# Reading the interface between a minibinder and a predicted metal-binding protein

The starting design is a 91-residue minibinder that sets two strands, its second helix and nearby loops against a largely acidic face of its target, a predicted metal-binding protein.

Starting design: DPELEEAIRLAFEFIREARKLAKKLGEPDAKVYAVIYLNKNGRYPIRFAARPKKNKKLRRFFARIDRLTNSLGKSLEEAEKALDELKKEVQ

Target: MGMKIGILHCLEATKVCAGCGCLDAFNLKKGSFTEYAKDDVLAAYFTCNGCKKQNCASPKEDKGMIEKVKRLQSEGIDVVHVGVCCENADGGFCERIEEIVEMIELKGIQIKNRTHV

This is the structural model for those sequences.
């Protein structure tokens, strides 16, 4: 039975990132996607909705993020990969992404690091 | 379920050793946690994580451990490898 995969990426990065690397990696089963089979599908592609620099509400108070996470569950998303654009300089998730990851994990959805790298 | 029991055992060992390292390096209050997922293929992927606030090298180390433990098909094996690296760092 096929897995349903999501990609979470940084909103700020979308000012220059067209998503090509992440989509190529999934389509060609490269990077963090090498273990997926032909019947595994990309079913979600979404951002963090913003960060501290944009004065965004925390994710748990962000109605848009709450709806996105609810939708991941109702759509049967099995795994969400977190793009490198969501990492801080030390390679961990930025603070906002860490909070979103916790929301997703509480719905029983696995988190996996990175996409094309 | 013996695979689940092994995942739980590895998670507790990670927490114990990660707290030991964080305390040794002056961050006894660092948040340390493990997540065991129940996937639809009957496997138990594990995620090991720690969030030290001060020590940049320690933050980089635990970020690498987190990445190492997120394999879909080899999670217990990679968890054991991550624990071996952690134990070496504690010594």
């Amino acid at each position: 039975m096929g897995m349903k995969i999501g990609i979470l990426h940084c909103l700020e990065a979308t000012k220059v990132c067209a998503g090509c690397g992440c989509l190529d990696a999934f389509n060609l089963k490269k990077g963090s996607f090498t273990e997926y089979a032909k019947d595994d599908v990309l079913a979600a592609y979404f951002t963090c909705n913003g960060c501290k620099k944009q004065n965004c509400a925390s994710p748990k108070e962000d109605k848009g993020m709450i709806e996105k996470v609810k939708r991941l569950q109702s759509e049967g998303i099995d795994v969400v990969h977190v793009g490198v654009c969501c990492e801080n300089a030390d390679g961990g998730f930025c603070e906002r992404i860490e909070e979103i990851v916790e929301m997703i994990e509480l719905k029983g959805i696995q988190i996996k690091n990175r996409t094309h790298v | 379920d013996p695979e689940l029991e092994e995942a739980i055992r590895l998670a507790f060992e990670f927490i114990r050793e990660a707290r030991k390292l964080a305390k040794k390096l002056g961050e006894p209050d660092a948040k340390v946690y493990a997540v065991i997922y129940l996937n639809k293929n009957g496997r138990y992927p594990i995620r090991f994580a720690a969030r030290p606030k001060k020590n940049k090298k320690l933050r980089r180390f635990f970020a690498r451990i987190d990445r190492l433990t997120n394999s879909l098909g080899k999670s217990l094996e990679e968890a054991e490898k991550a624990l071996d690296e952690l134990k070496k760092e504690v010594q």

Binder residues K31, Y33, Y37, R47 and R51 face a target helix bearing E98, E102 and E105. The binder's second helix runs past target D90, G91, K112 and N113, while binder loop residues K40 and L72 reach target D78 and E35, respectively.

All structures here, and all outcomes judged from their interfaces, are computed rather than measured. Each design is made from, and compared with, the best so far, called the template. Mutations are always in the binder.

## Facing the target's acidic helix

What happens when R51Y puts an aromatic ring in place of a loop arginine?

Prediction: The design comes out ahead and becomes the template. Y51 still rests against target E98, but the salt bridge to that glutamate passes to binder R59, which also gains a hydrogen bond to the backbone of target F93. Binder Y33 shifts from target E98 to E102, and binder K31 and R60 lose salt bridges. Removing a competing positive charge may let R59 settle better.

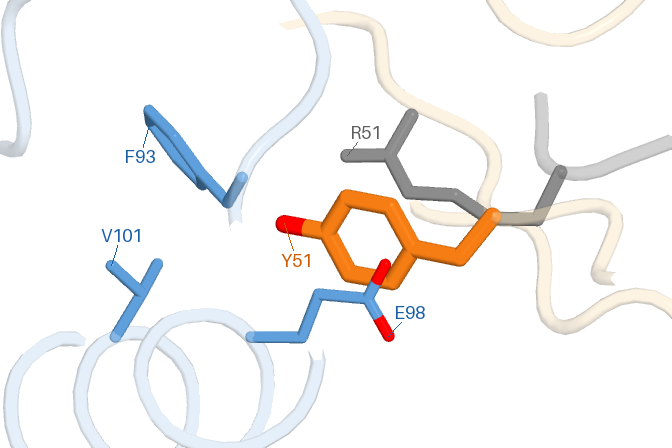
R51Y is shown with the old side chain in gray, the new one in orange, and target F93, E98 and V101 in blue. In every panel, a dashed line is a polar contact in that particular model; some don't hold up in repeat predictions, and the text doesn't count them.

How does Y51T fare together with R60Q in the second helix?

Prediction: The pair falls behind. T51 still touches target E98 and Q60 still touches target D90, but binder R59 loses its backbone hydrogen bond and binder Y33 leaves target E102. Threonine may support its neighbours less well than a ring does, though either mutation could be responsible.

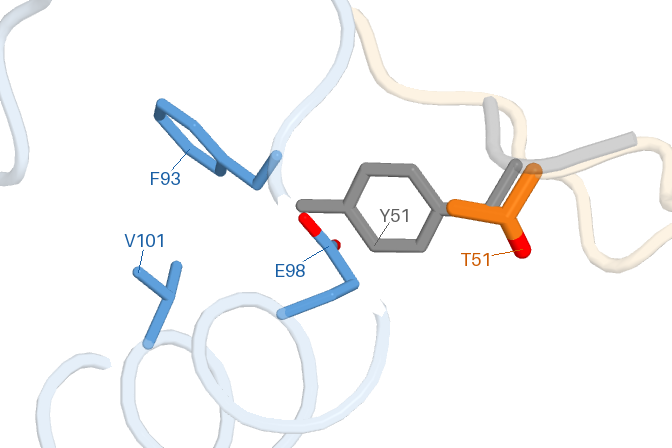
Y51T is shown beside target F93, E98 and V101.

What does R47P do in the second strand?

Prediction: It lands far behind. In the template, R47 forms a salt bridge with target E105 and lies against target I111; the variant cannot be placed reliably on the target. Proline removes both the charge and a backbone NH, so the strand itself may suffer.

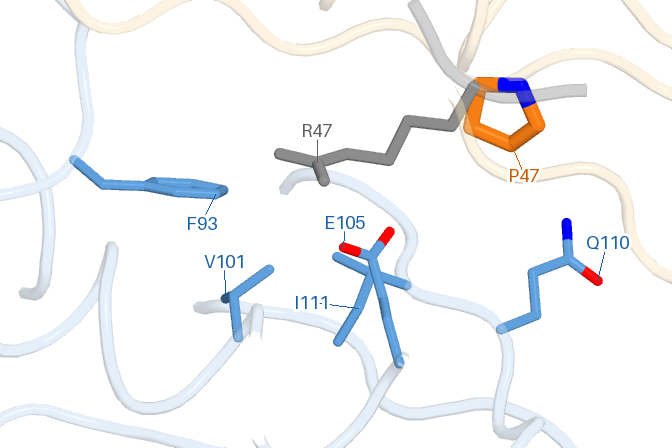
R47P is laid onto the earlier design's pose, near target F93, V101, E105, Q110 and I111.

And what of R47M, combined with Y51P in the loop?

Prediction: This design also comes out far behind, with no trustworthy placement from which to read contacts. Methionine cannot replace the salt bridge to target E105, and proline may distort the loop beside target E98. Their effects cannot be separated.

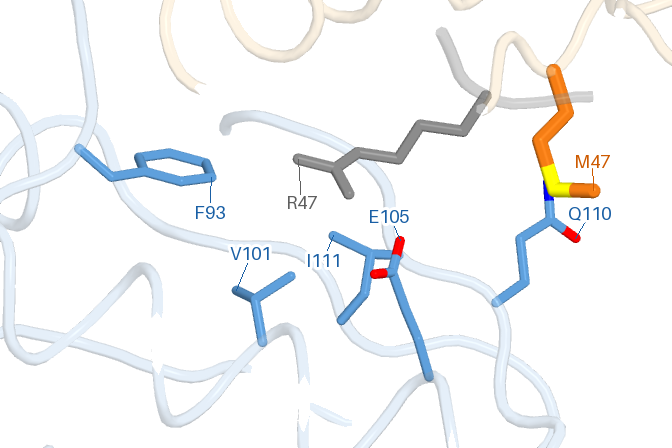
R47M is shown with target F93, V101, E105, Q110 and I111.

## Along the binder's second helix

What follows when D66N turns an acid in this helix into an amide?

Prediction: The design finishes far behind. D66 hydrogen-bonds to target N113, whereas N66 only grazes it. Binder Y37 also loses its bond to the backbone of target I111, and binder K53 replaces R59 as the partner of target E98. Since the shapes are so similar, the carboxylate's strength as a hydrogen-bond acceptor may be what matters.

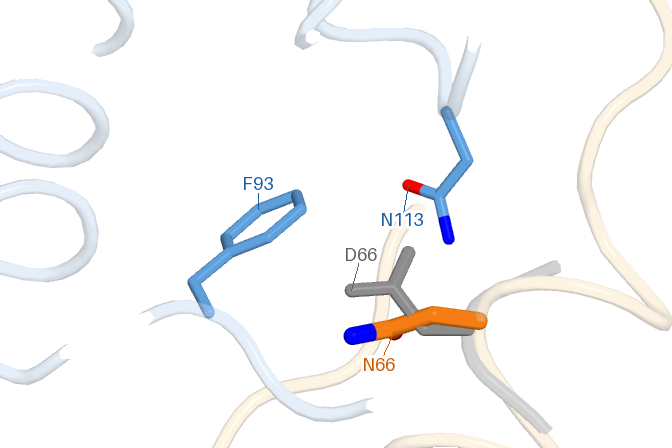
D66N is shown next to target F93 and N113.

Suppose R59A shortens a side chain earlier in the helix: where does that leave the design?

Prediction: Far behind the template. R59 forms salt bridges with target D90 and E98 and bonds to the backbone of target F93; alanine merely touches D90. Salt bridges regained by binder K31 and R60 do not compensate, which suggests that the placement of a charge counts for much.

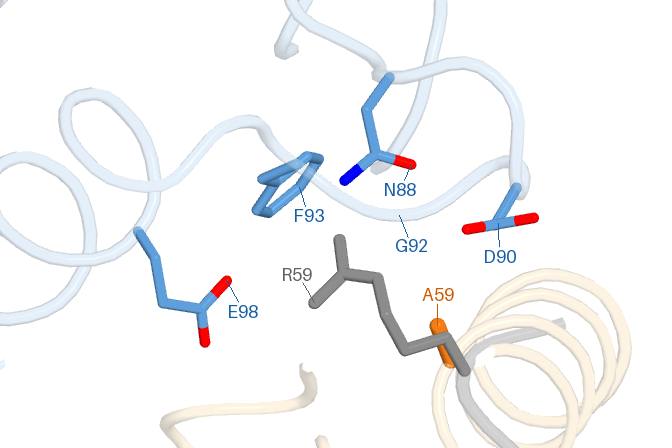
R59A is shown among target N88, D90, G92, F93 and E98.

## The loops and the rim

How does N39L, a hydrophobic mutation in a loop, turn out?

Prediction: It comes out behind. N39 has no lasting contact with the target, and leucine only brushes target Q110. Next door, binder K40 loses its hydrogen bond to target G2 and its close fit against target D78, and binder D66 loses its bond too. Asparagine may help shape the loop that presents K40.

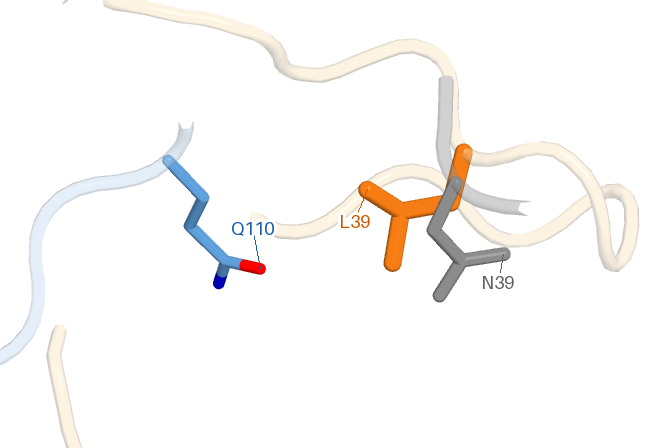
N39L is shown near target Q110.

What if R47K in the second strand comes with L72F in the loop after the second helix?

Prediction: The combination trails far behind. K47 keeps the salt bridge to target E105 but loses contact with target I111. F72 trades target K112 for V79 and loses the backbone hydrogen bond that L72 makes to target E35. Binder D66 and N70 each lose a bond to target N113. Neither mutation can be blamed alone.

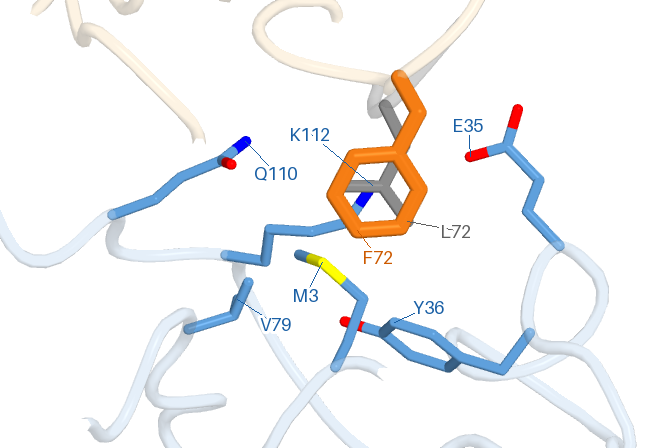
L72F is shown with target M3, E35, Y36, V79, Q110 and K112.

Where do N70T, at the end of the second helix, and L72P take the design?

Prediction: Ahead, and both mutations join the template. T70 keeps contact with target K112 and hydrogen bonds to target N113, but drops asparagine's bonds to target I111 and K112. Of leucine's partners, P72 touches only target E35, and binder D66's bond to target N113 fades. These thinner contacts do not explain the gain; one or both new residues may stiffen this corner.

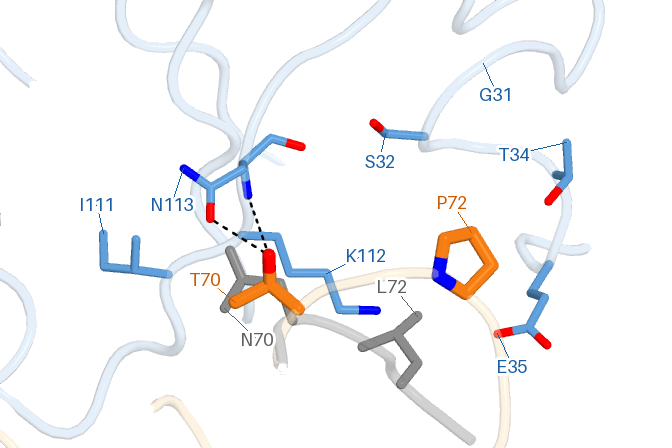
L72P and N70T are shown with the old binder laid onto the new pose, near target residues including E35, I111, K112 and N113.

What comes of E78N in the binder's third helix?

Prediction: The design moves ahead and is the new template. Neither side chain makes steady contact with the target. Elsewhere, binder K31 regains its salt bridge with target E102, and binder Y33 bonds to target E105 as binder V35 leaves it. Shedding a negative charge may suit this acidic surface, but any such effect is indirect.

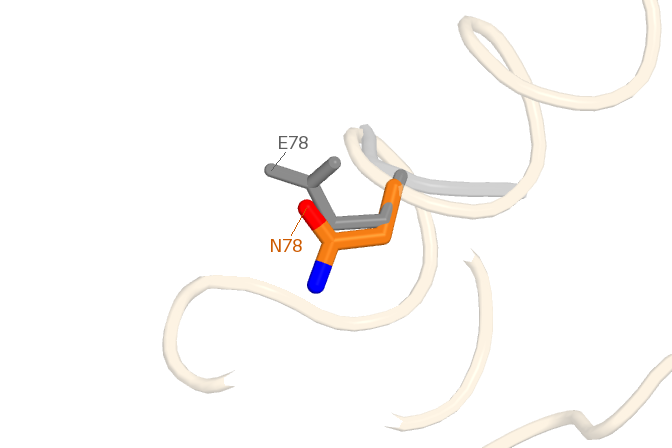
E78N is shown with no target residue close enough to draw.

## Around the target's strand and neighbouring acids

How does the design respond to D66A in the second helix?

Prediction: It drops behind. In this template D66 again hydrogen-bonds to target N113, which alanine hardly reaches. Binder R67 loses its bond to the backbone of target G91, and the new links from binder K31 and Y33 disappear. This fits the idea that the position needs a good acceptor.

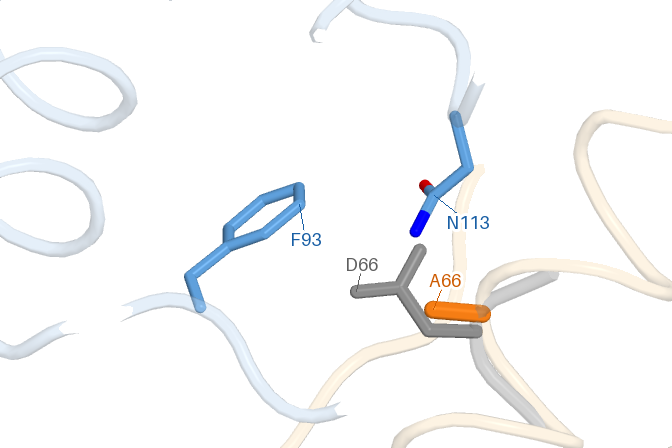
D66A is shown beside target F93 and N113.

What is the result of pairing Y33K in the first strand with K40M in a loop?

Prediction: The pair comes out behind. K33 forms a salt bridge with target E105, replacing tyrosine's hydrogen bond there and its contact with target E102. M40 gives up lysine's whole hold on target G2, M3 and D78. That loss is a plausible cause, though this design does not isolate it.

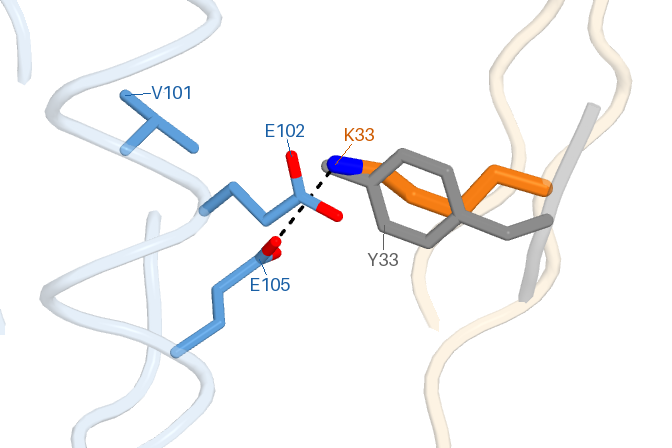
Y33K is shown facing target V101, E102 and E105.

What about Y37I, just past the first strand, with K56R in the second helix?

Prediction: This one ends up behind. R56 gains a salt bridge with target D90, which K56 scarcely reaches, and binder R60 gains one too. But I37 only touches target G108 and Q110, losing tyrosine's hydrogen bonds to target E105 and the I111 backbone. The added charge pairs apparently do not cover the losses.

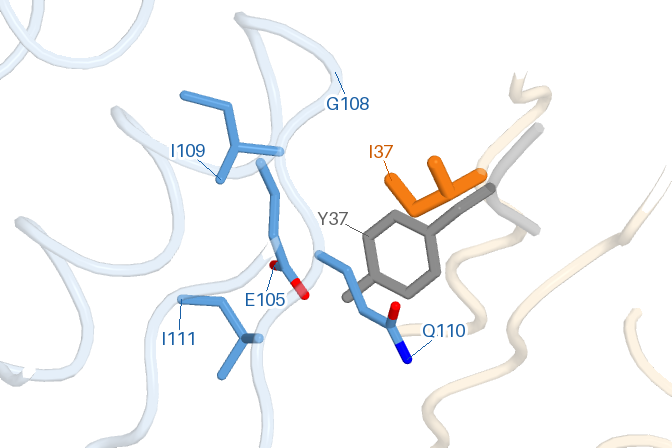
Y37I is shown with target E105, G108, I109, Q110 and I111.

How does D66N fare on the present template?

Prediction: It comes out behind, though less heavily than before. The hydrogen bond to target N113 again dwindles to a faint touch, and binder R67 loses its bond to target G91. The size of a mutation's cost seems to depend on the design around it.

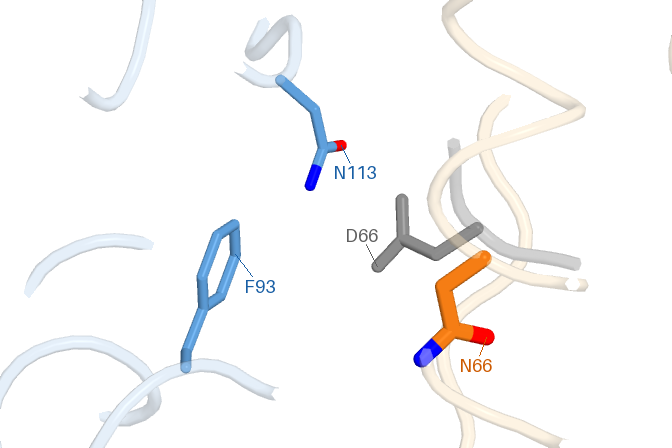
D66N is shown with target F93 and N113.

What does the loop mutation K40F do by itself?

Prediction: It puts the design behind. Phenylalanine lies against target M3, D78, V79 and Q110, but cannot make lysine's salt bridge to D78 or its hydrogen bond to the backbone of target G2. Binder K31 and Y33 lose polar links as well. The site appears to value a charged donor over broader contact.

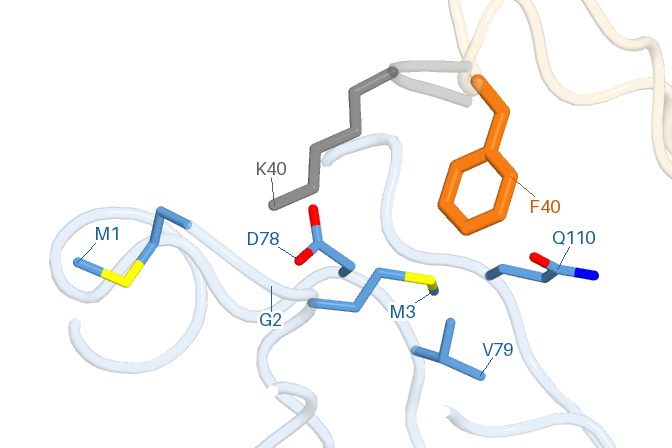
K40F is shown among target M1, G2, M3, D78, V79 and Q110.

And if Y37Q puts a flexible polar side chain in that same loop?

Prediction: The design falls behind. Q37 retains only contact with target Q110, losing target I109 and the hydrogen bonds to target E105 and I111. The links from binder K31 and Y33 go too. Taken with the isoleucine variant, this suggests that the position needs a hydroxyl held out on a rigid ring.

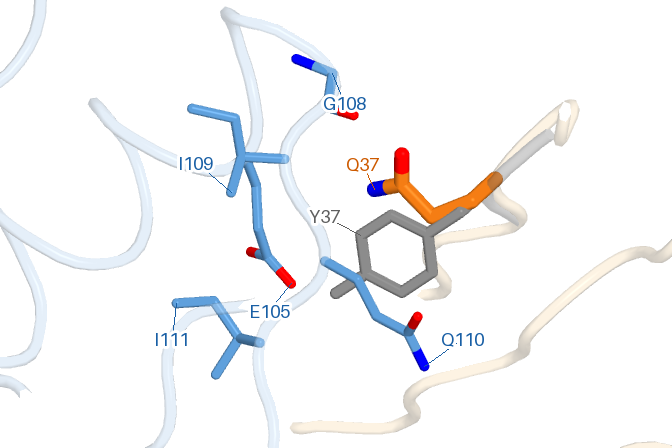
Y37Q is shown near target E105, G108, I109, Q110 and I111.

What happens when D66I brings a branched hydrophobic residue into the second helix?

Prediction: It comes out far behind. I66 loses the bond to target N113 and has no stable target contact. Binder R59 lets go of target F93 and E98, and new hydrogen bonds from binder Y33 and T70 do not make up for it. Beyond removing the acceptor, isoleucine's bulk may shift the helix.

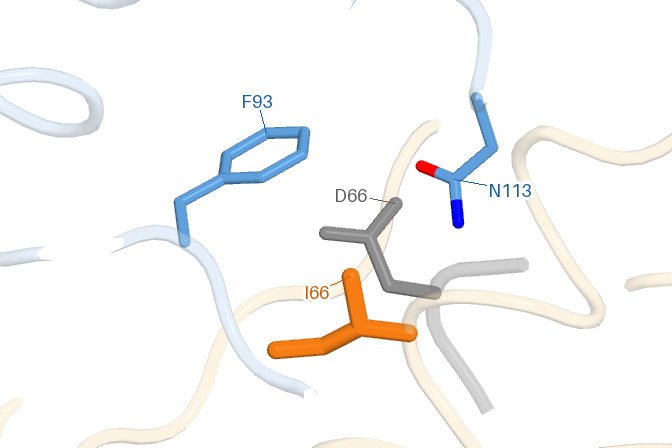
D66I is shown next to target F93 and N113.

## The interface as a whole

The best design carries R51Y, N70T, L72P and E78N. It comes out far ahead of the start in the prediction, and its interface is modelled with confidence.

Final design: DPELEEAIRLAFEFIREARKLAKKLGEPDAKVYAVIYLNKNGRYPIRFAAYPKKNKKLRRFFARIDRLTTSPGKSLENAEKALDELKKEVQ

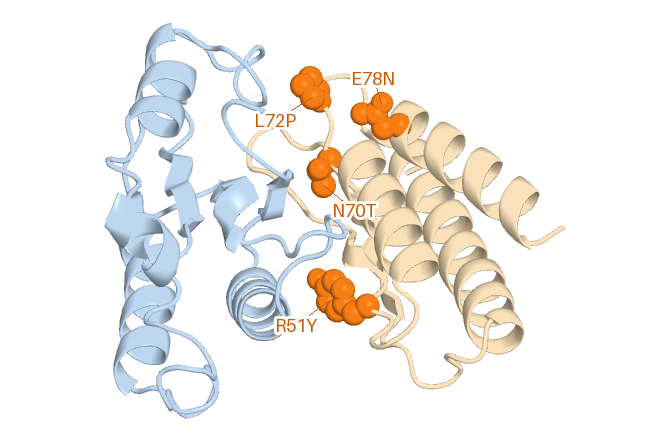
The final complex is shown with the target in pale blue, the binder in pale orange and the side chains that differ from the start as orange spheres.

So what does this target want from a binder? The predictions favor positive side chains that meet an acid while also engaging its surroundings. Binder R59 spans target D90 and E98 and bonds to the F93 backbone, and binder K40 joins target D78 to the G2 backbone. Binder R47 meets target E105 and I111, although its only solo replacement is proline, so the case for arginine specifically is less clean.

They also favor tyrosine at binder position 37, linking the target's helix and strand, and at 51, beside target E98. Despite the acidic surface, aspartate is preferred at binder position 66, opposite target N113, over asparagine, alanine and isoleucine. At the binder's rim, T70 and P72 are favored as a pair, as is neutral N78 away from the interface.

The changes to avoid, by these predictions, are proline at binder position 47, leucine at 39, and trading a well-placed charged or hydrogen-bonding group for a small or hydrophobic one, even when the replacement touches more of the target.